The site on the CI repressor from Rhodobacterales poses a mixed chemical problem. Its largely helical surface places phenylalanine, isoleucine and alanine side chains among lysine, arginine and glutamate, so a binder has to cover nonpolar groups without burying unpaired charges.

Target sequence: MKNLIHIWPTVADLADDLGLPYQTVHSWTARGIPAKRYAEIITAARRKGHALSFEDLAGPLDNEDAA

Starting minibinder, 79 residues: MSKEEVKNLSKKEKRKIILKQGDIFLRLLLALGDEEKAVKIMSMVAERAEKALEDGDAEFIAMMENGPEPVIEHVLKNQ

This is the structural model for those sequences.
């Protein structure tokens, strides 16, 4: 979620743009963004002039190479 | 790939399946020219993929590896 702060400074900003409850979006900070939301987030970012990819939203795969 | 093999996929392998959805979304946007419709179909694709990983549905996972069009047809046909 921190990689989105330059587009949406707060969880409330993102929730407002997606039309979702604050609590729903806030839960993603702990659990990760569900893949079913990626297309919605990408299109919302494009409307604000920002490019996002599925890779950006899936986050770094830091655990892949930690093994 | 067997049911057990799908259920035992690594985080790296599961991430690749998620990233394949990006290819599907790009193809949908280009084909449909309708952003809202493409987003709705991608939600269906994502939910079906999550279920496939949970259930060990190797057929659906293999379908995702082979290209975006069969996956799109599958989720639309079964809605």
């Amino acid at each position: 979620m921190k990689n989105l702060i330059h587009i949406w400074p707060t969880v409330a900003d993102l929730a407002d743009d997606l039309g979702l409850p604050y609590q729903t979006v806030h839960s993603w900070t702990a659990r990760g963004i569900p893949a079913k939301r990626y297309a919605e987030i990408i299109t919302a970012a494009r409307r604000k002039g920002h490019a996002l990819s599925f890779e950006d939203l899936a986050g770094p795969l830091d655990n892949e190479d930690a093994a | 790939m067997s049911k057990e093999e799908v259920k035992n996929l690594s985080k790296k392998e599961k991430r690749k399946i998620i990233l394949k959805q990006g290819d599907i979304f790009l193809r949908l946007l280009l084909a449909l020219g309708d952003e809202e419709k493409a987003v709705k179909i991608m939600s269906m694709v994502a939910e079906r993929a999550e279920k496939a990983l949970e259930d060990g549905d190797a057929e659906f996972i293999a379908m995702m590896e082979n290209g975006p069009e069969p996956v799109i047809e599958h989720v639309l046909k079964n809605q």

All structures and all differences in binding were computed, not measured. In the starting model, binder helix 2 lay against target Phe54 and Leu61, while helix 3 ran past target Lys36, Ala39 and Thr43. Each step altered the best design so far, called the incumbent. Residues belong to the binder unless assigned to the target.

## Step 1: positions 21 and 75

With Gln21→Ala + Val75→Leu, the binder was predicted to bind less avidly. Gln21 had rested on target Phe54, whereas Val75 had no stable partner on the target. Shortening Gln21 may have removed useful packing, but the variant could not be placed reliably, and neither change was tested alone.

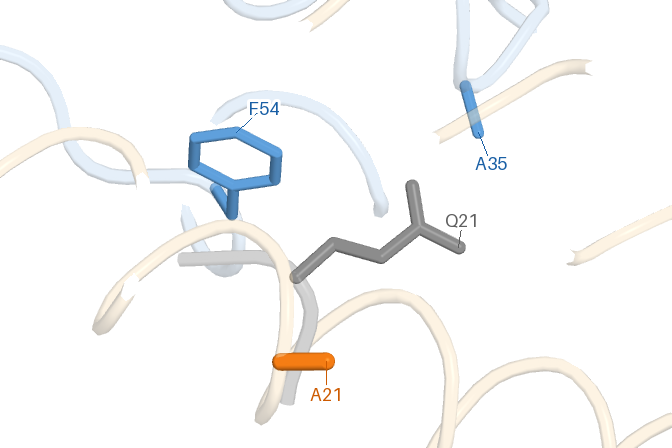
Gln21→Ala is shown with target Ala35 and Phe54, the old side chain in gray, the new one in orange and target residues in blue. The close-ups each come from a single predicted structure, whose polar contacts are dashed; the text goes by what most predictions agree on, which may be fewer bonds.

## Step 2: positions 39 and 43

When Val39→Thr + Ser43→Asp was introduced, the computed verdict was severe impairment. Val39 had packed against target Ala39, Glu40 and Thr43, and Ser43 had grazed target Lys36. No dependable binding geometry emerged. Added polarity and negative charge near target Glu40 were a plausible cause.

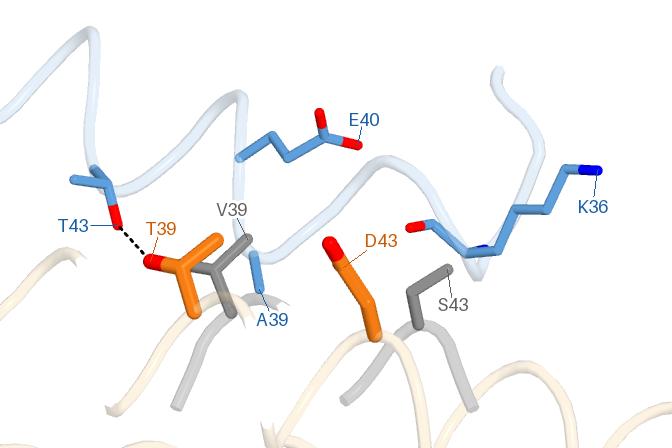
Val39→Thr + Ser43→Asp is shown with target Lys36, Ala39, Glu40 and Thr43.

## Step 3: positions 43 and 50

As a result of Ser43→Ala + Glu50→Asn, predicted affinity increased, and the variant became the incumbent. Position 43 still only brushed target Lys36, position 50 remained unengaged, and Phe25 lost target Thr43. These contacts did not explain the gain, although alanine generally favors a helix more than serine does.

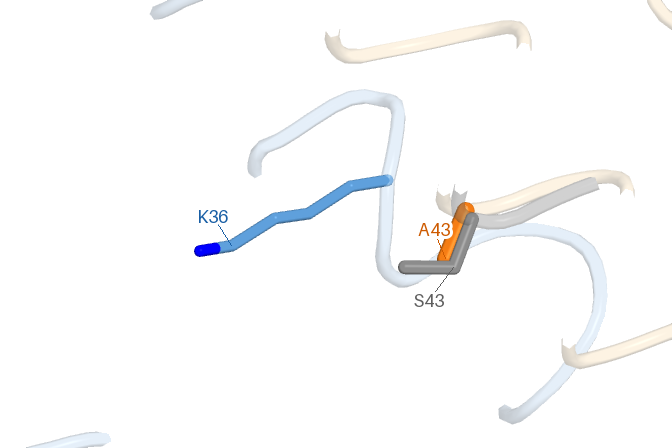
Ser43→Ala is shown with target Lys36.

## Step 4: positions 21 and 35

With Gln21→Ser + Glu35→Gln, the binder was expected to hold the target less tightly. Ser21 lost the contact with target Phe54, while Gln35 kept target Thr43. The binder shifted toward target Ala58, and Phe25 left target Ala39 and Ile42. Either lost packing or the removal of a negative charge near the target's arginines could have been responsible.

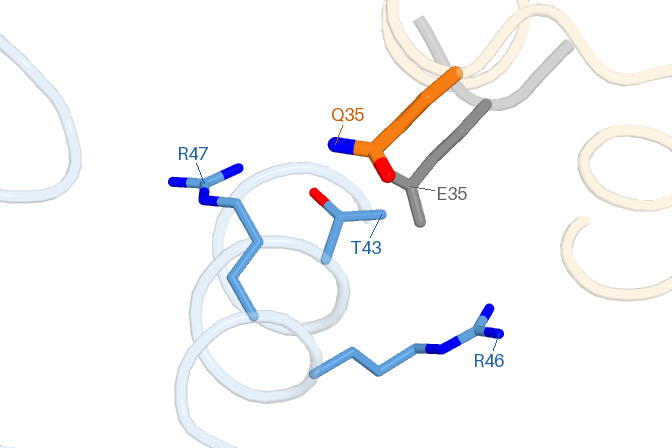
Glu35→Gln is shown with target Thr43, Arg46 and Arg47.

## Step 5: positions 21 and 50

For Gln21→Ala + Asn50→Glu, the modelled verdict was impairment. Ala21 no longer reached target Phe54, and Glu50 only skimmed target Ala35. Ile18 also lost target Tyr38. Every variant that shortened Gln21 had fared worse, suggesting that its reach mattered in this arrangement, though each carried a second change.

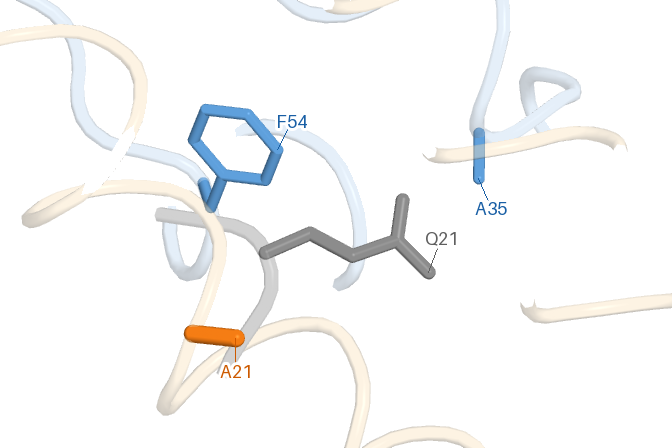
Gln21→Ala is shown with target Ala35 and Phe54.

## Step 6: positions 25 and 35

Following Phe25→Leu + Glu35→Lys, computed affinity decreased. Phe25 had covered target Ala39, Ile42 and Phe54, and Glu35 had met target Thr43. Neither replacement kept a lasting contact, and the binder moved, bringing Leu26 onto target Ala39. Loss of the ring and repulsion between lysine and the target's arginines were both possible causes.

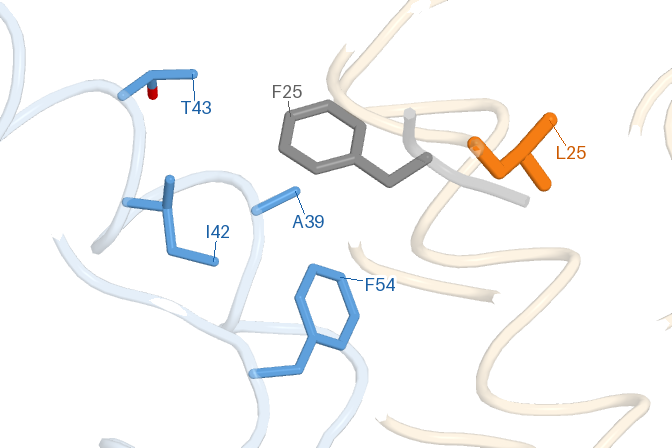
Phe25→Leu is shown with target Ala39, Ile42, Thr43 and Phe54.

## Step 7: positions 25 and 46

With Phe25→Ile + Ala46→Asp, weaker binding was predicted. The binder shifted, and Ile25 made none of the ring's former contacts. Asp46 kept target Ala35, but both it and Glu47 lost target Lys36. The added carboxylate thus gained no salt bridge to offset its likely desolvation cost.

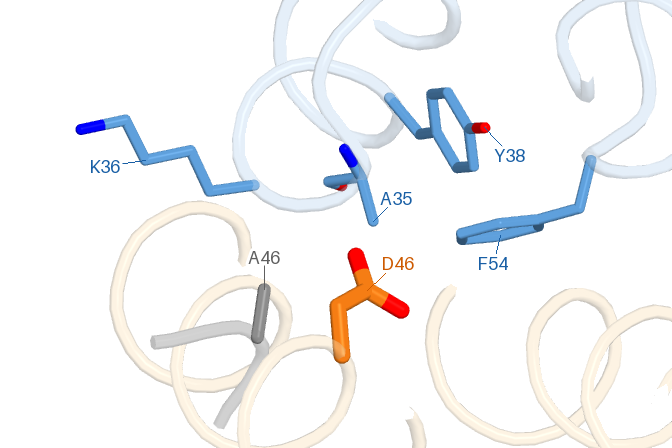
Ala46→Asp is shown with target Ala35, Lys36, Tyr38 and Phe54.

## Step 8: positions 19 and 25

When Leu19→His + Phe25→Val was introduced, the prediction was a large impairment. Leu19 had lain against target Phe54 and Glu55, so both changes altered side chains covering the same target ring. No reliable complex was obtained, and poorer nonpolar coverage remained an inference.

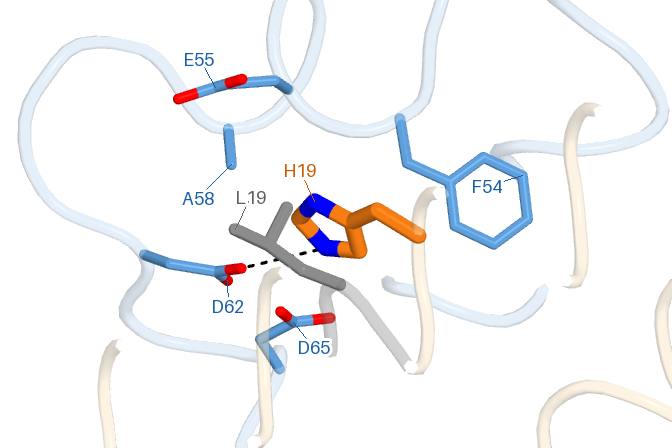
Leu19→His is shown with target residues including Phe54, Glu55 and Ala58.

## Step 9: positions 15, 22 and 27

As a result of Arg15→Gln + Gly22→Ala + Arg27→Asp, modelled affinity rose, and all three changes were carried forward. Gln15 kept target Leu61 but gave up the hydrogen bond to the backbone of target Gly59. The methyl group of Ala22 packed against target Phe54, which glycine had scarcely reached, and Asp27 formed a salt bridge with target Arg46, where arginine had offered a like charge.

The binder also settled differently. Asp23 met target Ser53 and hydrogen-bonded to the backbone of target Phe54, and Leu19 gained target Ala58, while Gln21 left target Phe54 and Phe25 left target Ala39. Better packing and charge pairing probably helped, but no single change could be credited.

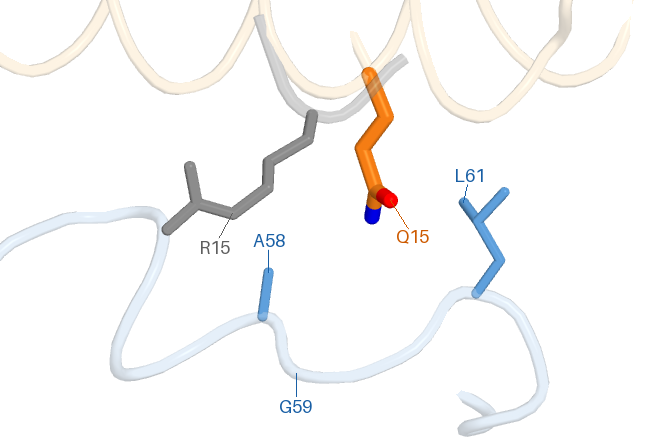
Arg15→Gln is shown with target Ala58, Gly59 and Leu61, the old binder superimposed on the new pose.

## Step 10: positions 39 and 50

With Val39→Ile + Asn50→Glu, the binder was predicted to bind much as before, and the incumbent stayed. Ile39 kept target Glu40 and added target Thr43, while position 50 exchanged a marginal contact with target Asp65 for one with target Ala35. The larger side chain appeared to fit without clear benefit.

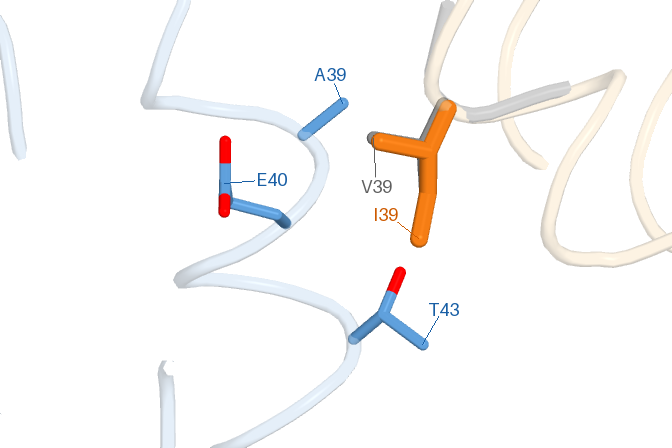
Val39→Ile is shown with target Ala39, Glu40 and Thr43.

## Step 11: positions 19, 27 and 47

For Leu19→Ile + Asp27→Thr + Glu47→Asn, the computed verdict was severe impairment. Leu19 had covered target Phe54, Glu55 and Ala58, Asp27 had paired with target Arg46, and Glu47 had lain against target Lys36. The variant had no trustworthy placement. Altered branching and the loss of acids facing basic residues could each have contributed.

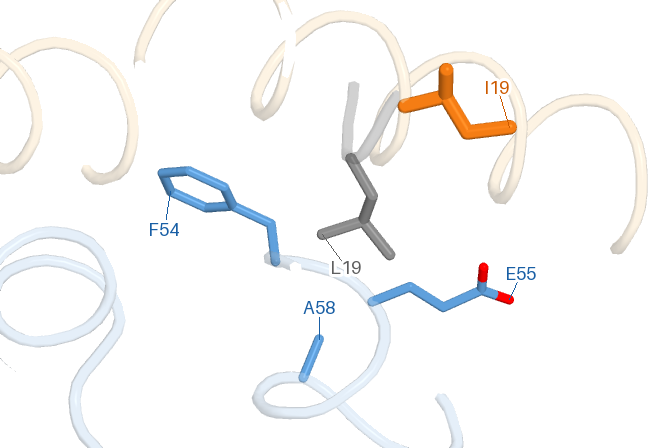
Leu19→Ile is shown with target Phe54, Glu55 and Ala58, the variant superimposed on the earlier design's pose.

## Step 12: positions 19 and 30

After Leu19→Val + Leu30→Phe, predicted affinity fell sharply. The shorter Val19 kept target Phe54 and Glu55 but lost target Ala58. Position 30 moved from target Thr43 to target Arg46, whose salt bridge with Asp27 disappeared. Too little reach at one position and too much bulk at the other may have spoiled the fit.

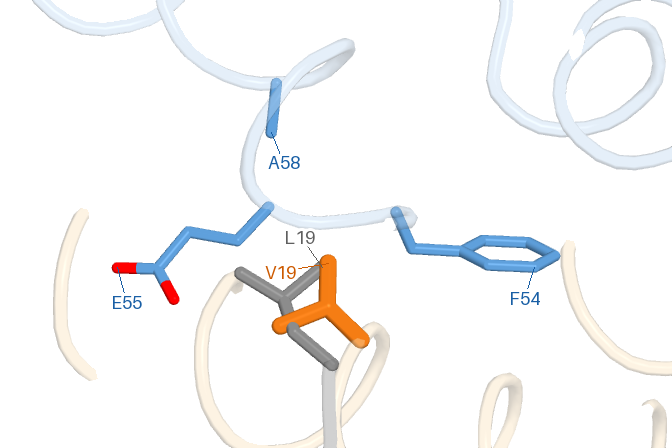
Leu19→Val is shown with target Phe54, Glu55 and Ala58.

## Step 13: positions 22, 39 and 47

With Ala22→Ser + Val39→Ile + Glu47→Lys, the binder was expected to bind far less avidly. Ser22 and Ile39 kept target Phe54 and Glu40, respectively, but Lys47 lost target Lys36 and Leu30 lost target Thr43. Because Ile39 had seemed tolerated in step 10, the likelier causes were lysine facing lysine and a hydroxyl against an aromatic ring.

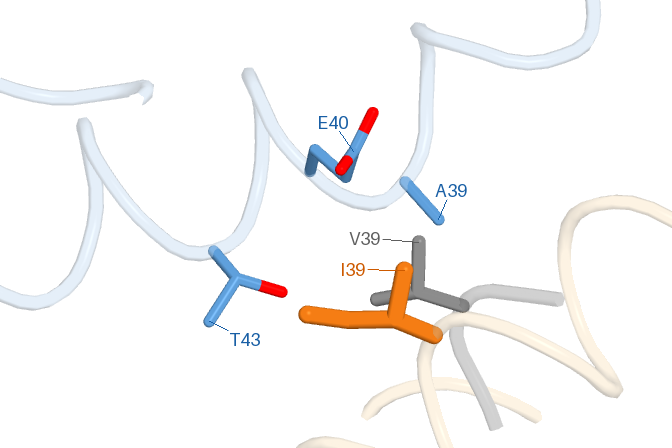
Val39→Ile is shown with target Ala39, Glu40 and Thr43.

## Step 14: positions 12 and 30

When Lys12→Gln + Leu30→Phe was introduced, modelled binding was greatly impaired. Position 12 lost target Leu61, position 30 lost target Thr43, and the binder moved, drawing Leu26 off target Ala39. Together with step 12, this suggested that an aromatic ring suited position 30 poorly, although it was never tested alone.

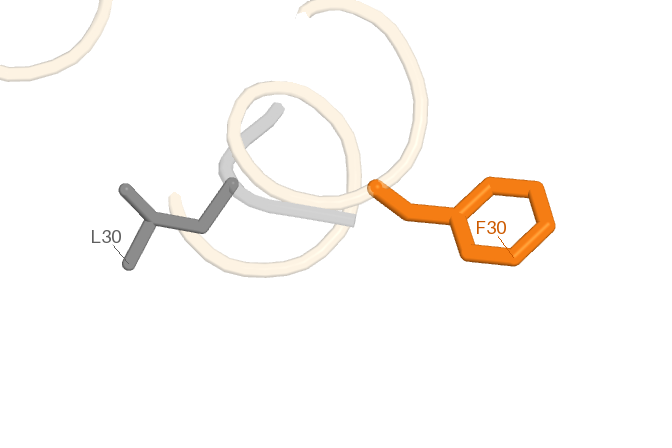
Leu30→Phe is shown with the old binder superimposed on the new pose and no target residue near enough to draw.

## Step 15: positions 15 and 30

As a result of Gln15→Thr + Leu30→Lys, computed affinity dropped steeply. Thr15 met target Ala58 instead of Leu61, and Lys30 did not retain target Thr43. In the shifted complex, Gln21 and Phe25 lay on target Phe54, while Asp23 lost its packing and its hydrogen bond to the target backbone. A positive charge near target Arg46 may have been unfavorable.

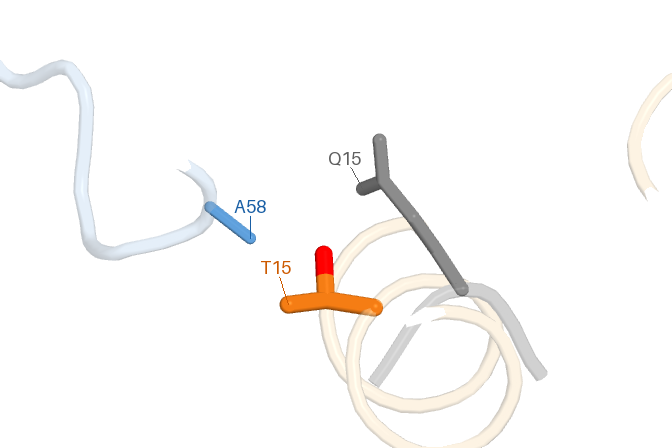
Gln15→Thr is shown with target Ala58, the old binder superimposed on the new pose.

## Step 16: positions 23 and 68

With Asp23→Asn + Pro68→Ile, tighter binding was predicted, and the variant became the incumbent. Asn23 preserved the contacts with target Ser53 and Phe54, including the backbone hydrogen bond, and added a hydrogen bond to target Glu55. An amide can donate to a carboxylate that aspartate would repel, which plausibly explained the gain. Ile68 made no persistent target contact, but replacing proline might have steadied helix 5.

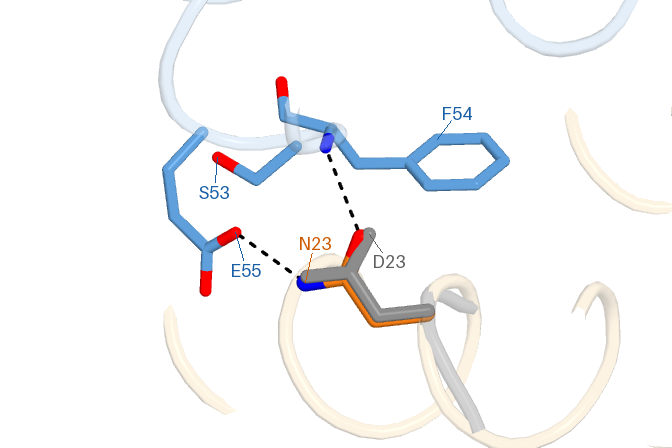
Asp23→Asn is shown with target Ser53, Phe54 and Glu55.

## Step 17: positions 23, 43 and 47

For Asn23→His + Ala43→Gly + Glu47→Arg, the predicted verdict was severe impairment. Asn23 had hydrogen-bonded to target Phe54 and Glu55, and Ala43 and Glu47 had contacted target Lys36. The new geometry was too uncertain to interpret. Histidine might have disrupted those bonds, glycine loosened the helix, or arginine repelled the lysine.

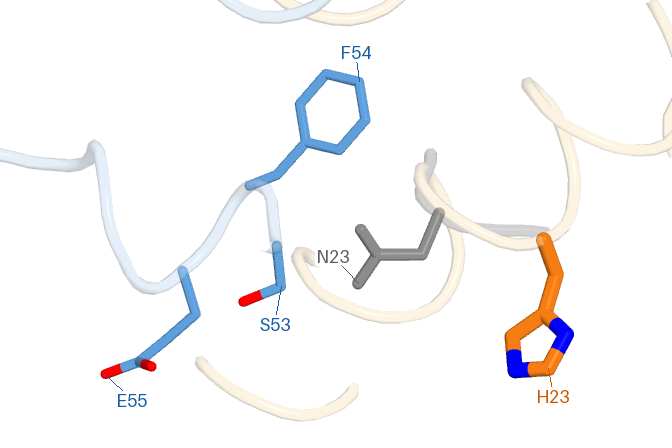
Asn23→His is shown with target Ser53, Phe54 and Glu55.

## Step 18: positions 19 and 26

Following Leu19→Tyr + Leu26→Ser, expected affinity decreased greatly. Leu19 had spanned target Phe54, Glu55 and Ala58, and Leu26 had covered target Ala39, Ile42 and Phe54. No convincing placement was found. Tyrosine may have crowded its position, while serine would offer little to a nonpolar patch.

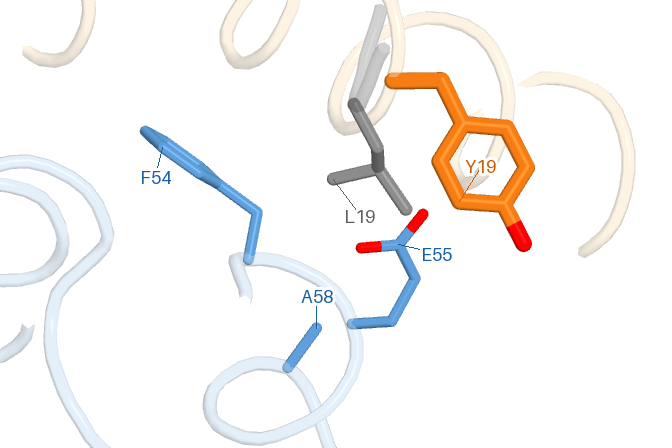
Leu19→Tyr is shown with target Phe54, Glu55 and Ala58.

## Step 19: positions 40, 58 and 73

With Lys40→Arg + Ala58→Asp + Glu73→Lys, the binder was predicted to bind about as well as before, and the incumbent was retained. None of these binder positions engaged the target consistently before or after, which probably explained the tolerance. Val39 gained target Ala39 without evident benefit.

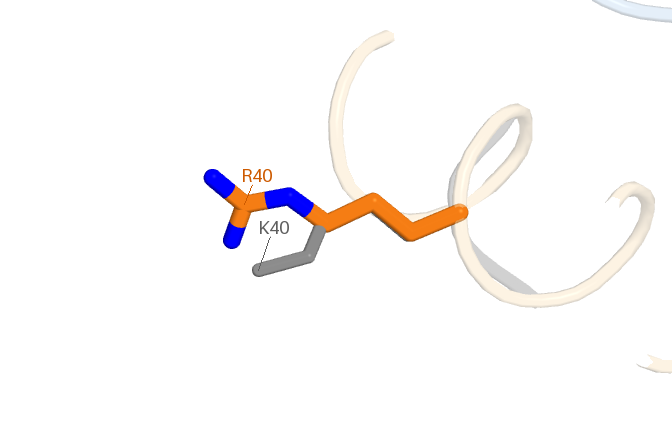
Lys40→Arg is shown with no target residue close enough to draw.

## The resulting design

The best design came from step 16 and was predicted to bind far better than the start, with a confidently modelled interface. It carried Arg15→Gln + Gly22→Ala + Asp23→Asn + Arg27→Asp + Ser43→Ala + Glu50→Asn + Pro68→Ile.

Final sequence: MSKEEVKNLSKKEKQKIILKQANIFLDLLLALGDEEKAVKIMAMVAERANKALEDGDAEFIAMMENGIEPVIEHVLKNQ

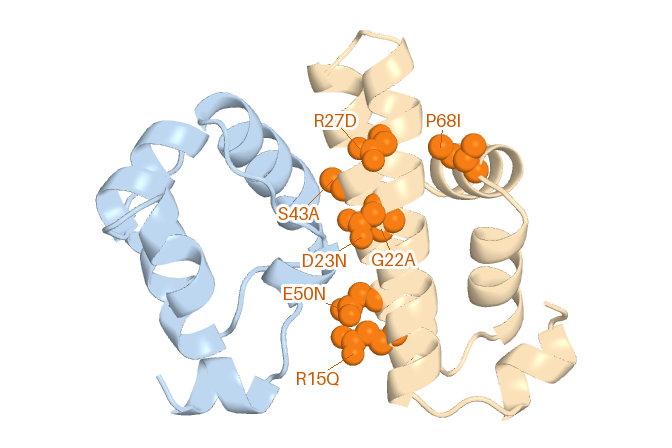
The final complex is shown with the target in pale blue, the binder in pale orange and side chains that differ from the start as orange spheres.

## What the predictions favored

On helix 2, the predictions favored nonpolar side chains around target Phe54, with leucine at positions 19 and 26 and alanine at 22, and another leucine at 30 against target Thr43. Beside these, they favored an amide at 23, bonding to target Glu55 and the backbone of target Phe54, and an acid at 27 for target Arg46.

On helix 3, the favored design used Met42 to cover target Ala39 and Phe54, alanines at 43 and 46 against target Lys36 and Ala35, and valine at 39, where isoleucine also seemed acceptable. Glutamates at 35 and 47 faced target Arg47 and Lys36.

Because changes came in groups, the cautions remained inferences. The predictions disfavored variants that replaced the leucines at 19, 26 or 30, put polar groups at 22, 39 or 46, or placed positive charge at 30, 35 or 47, opposite the target's basic residues.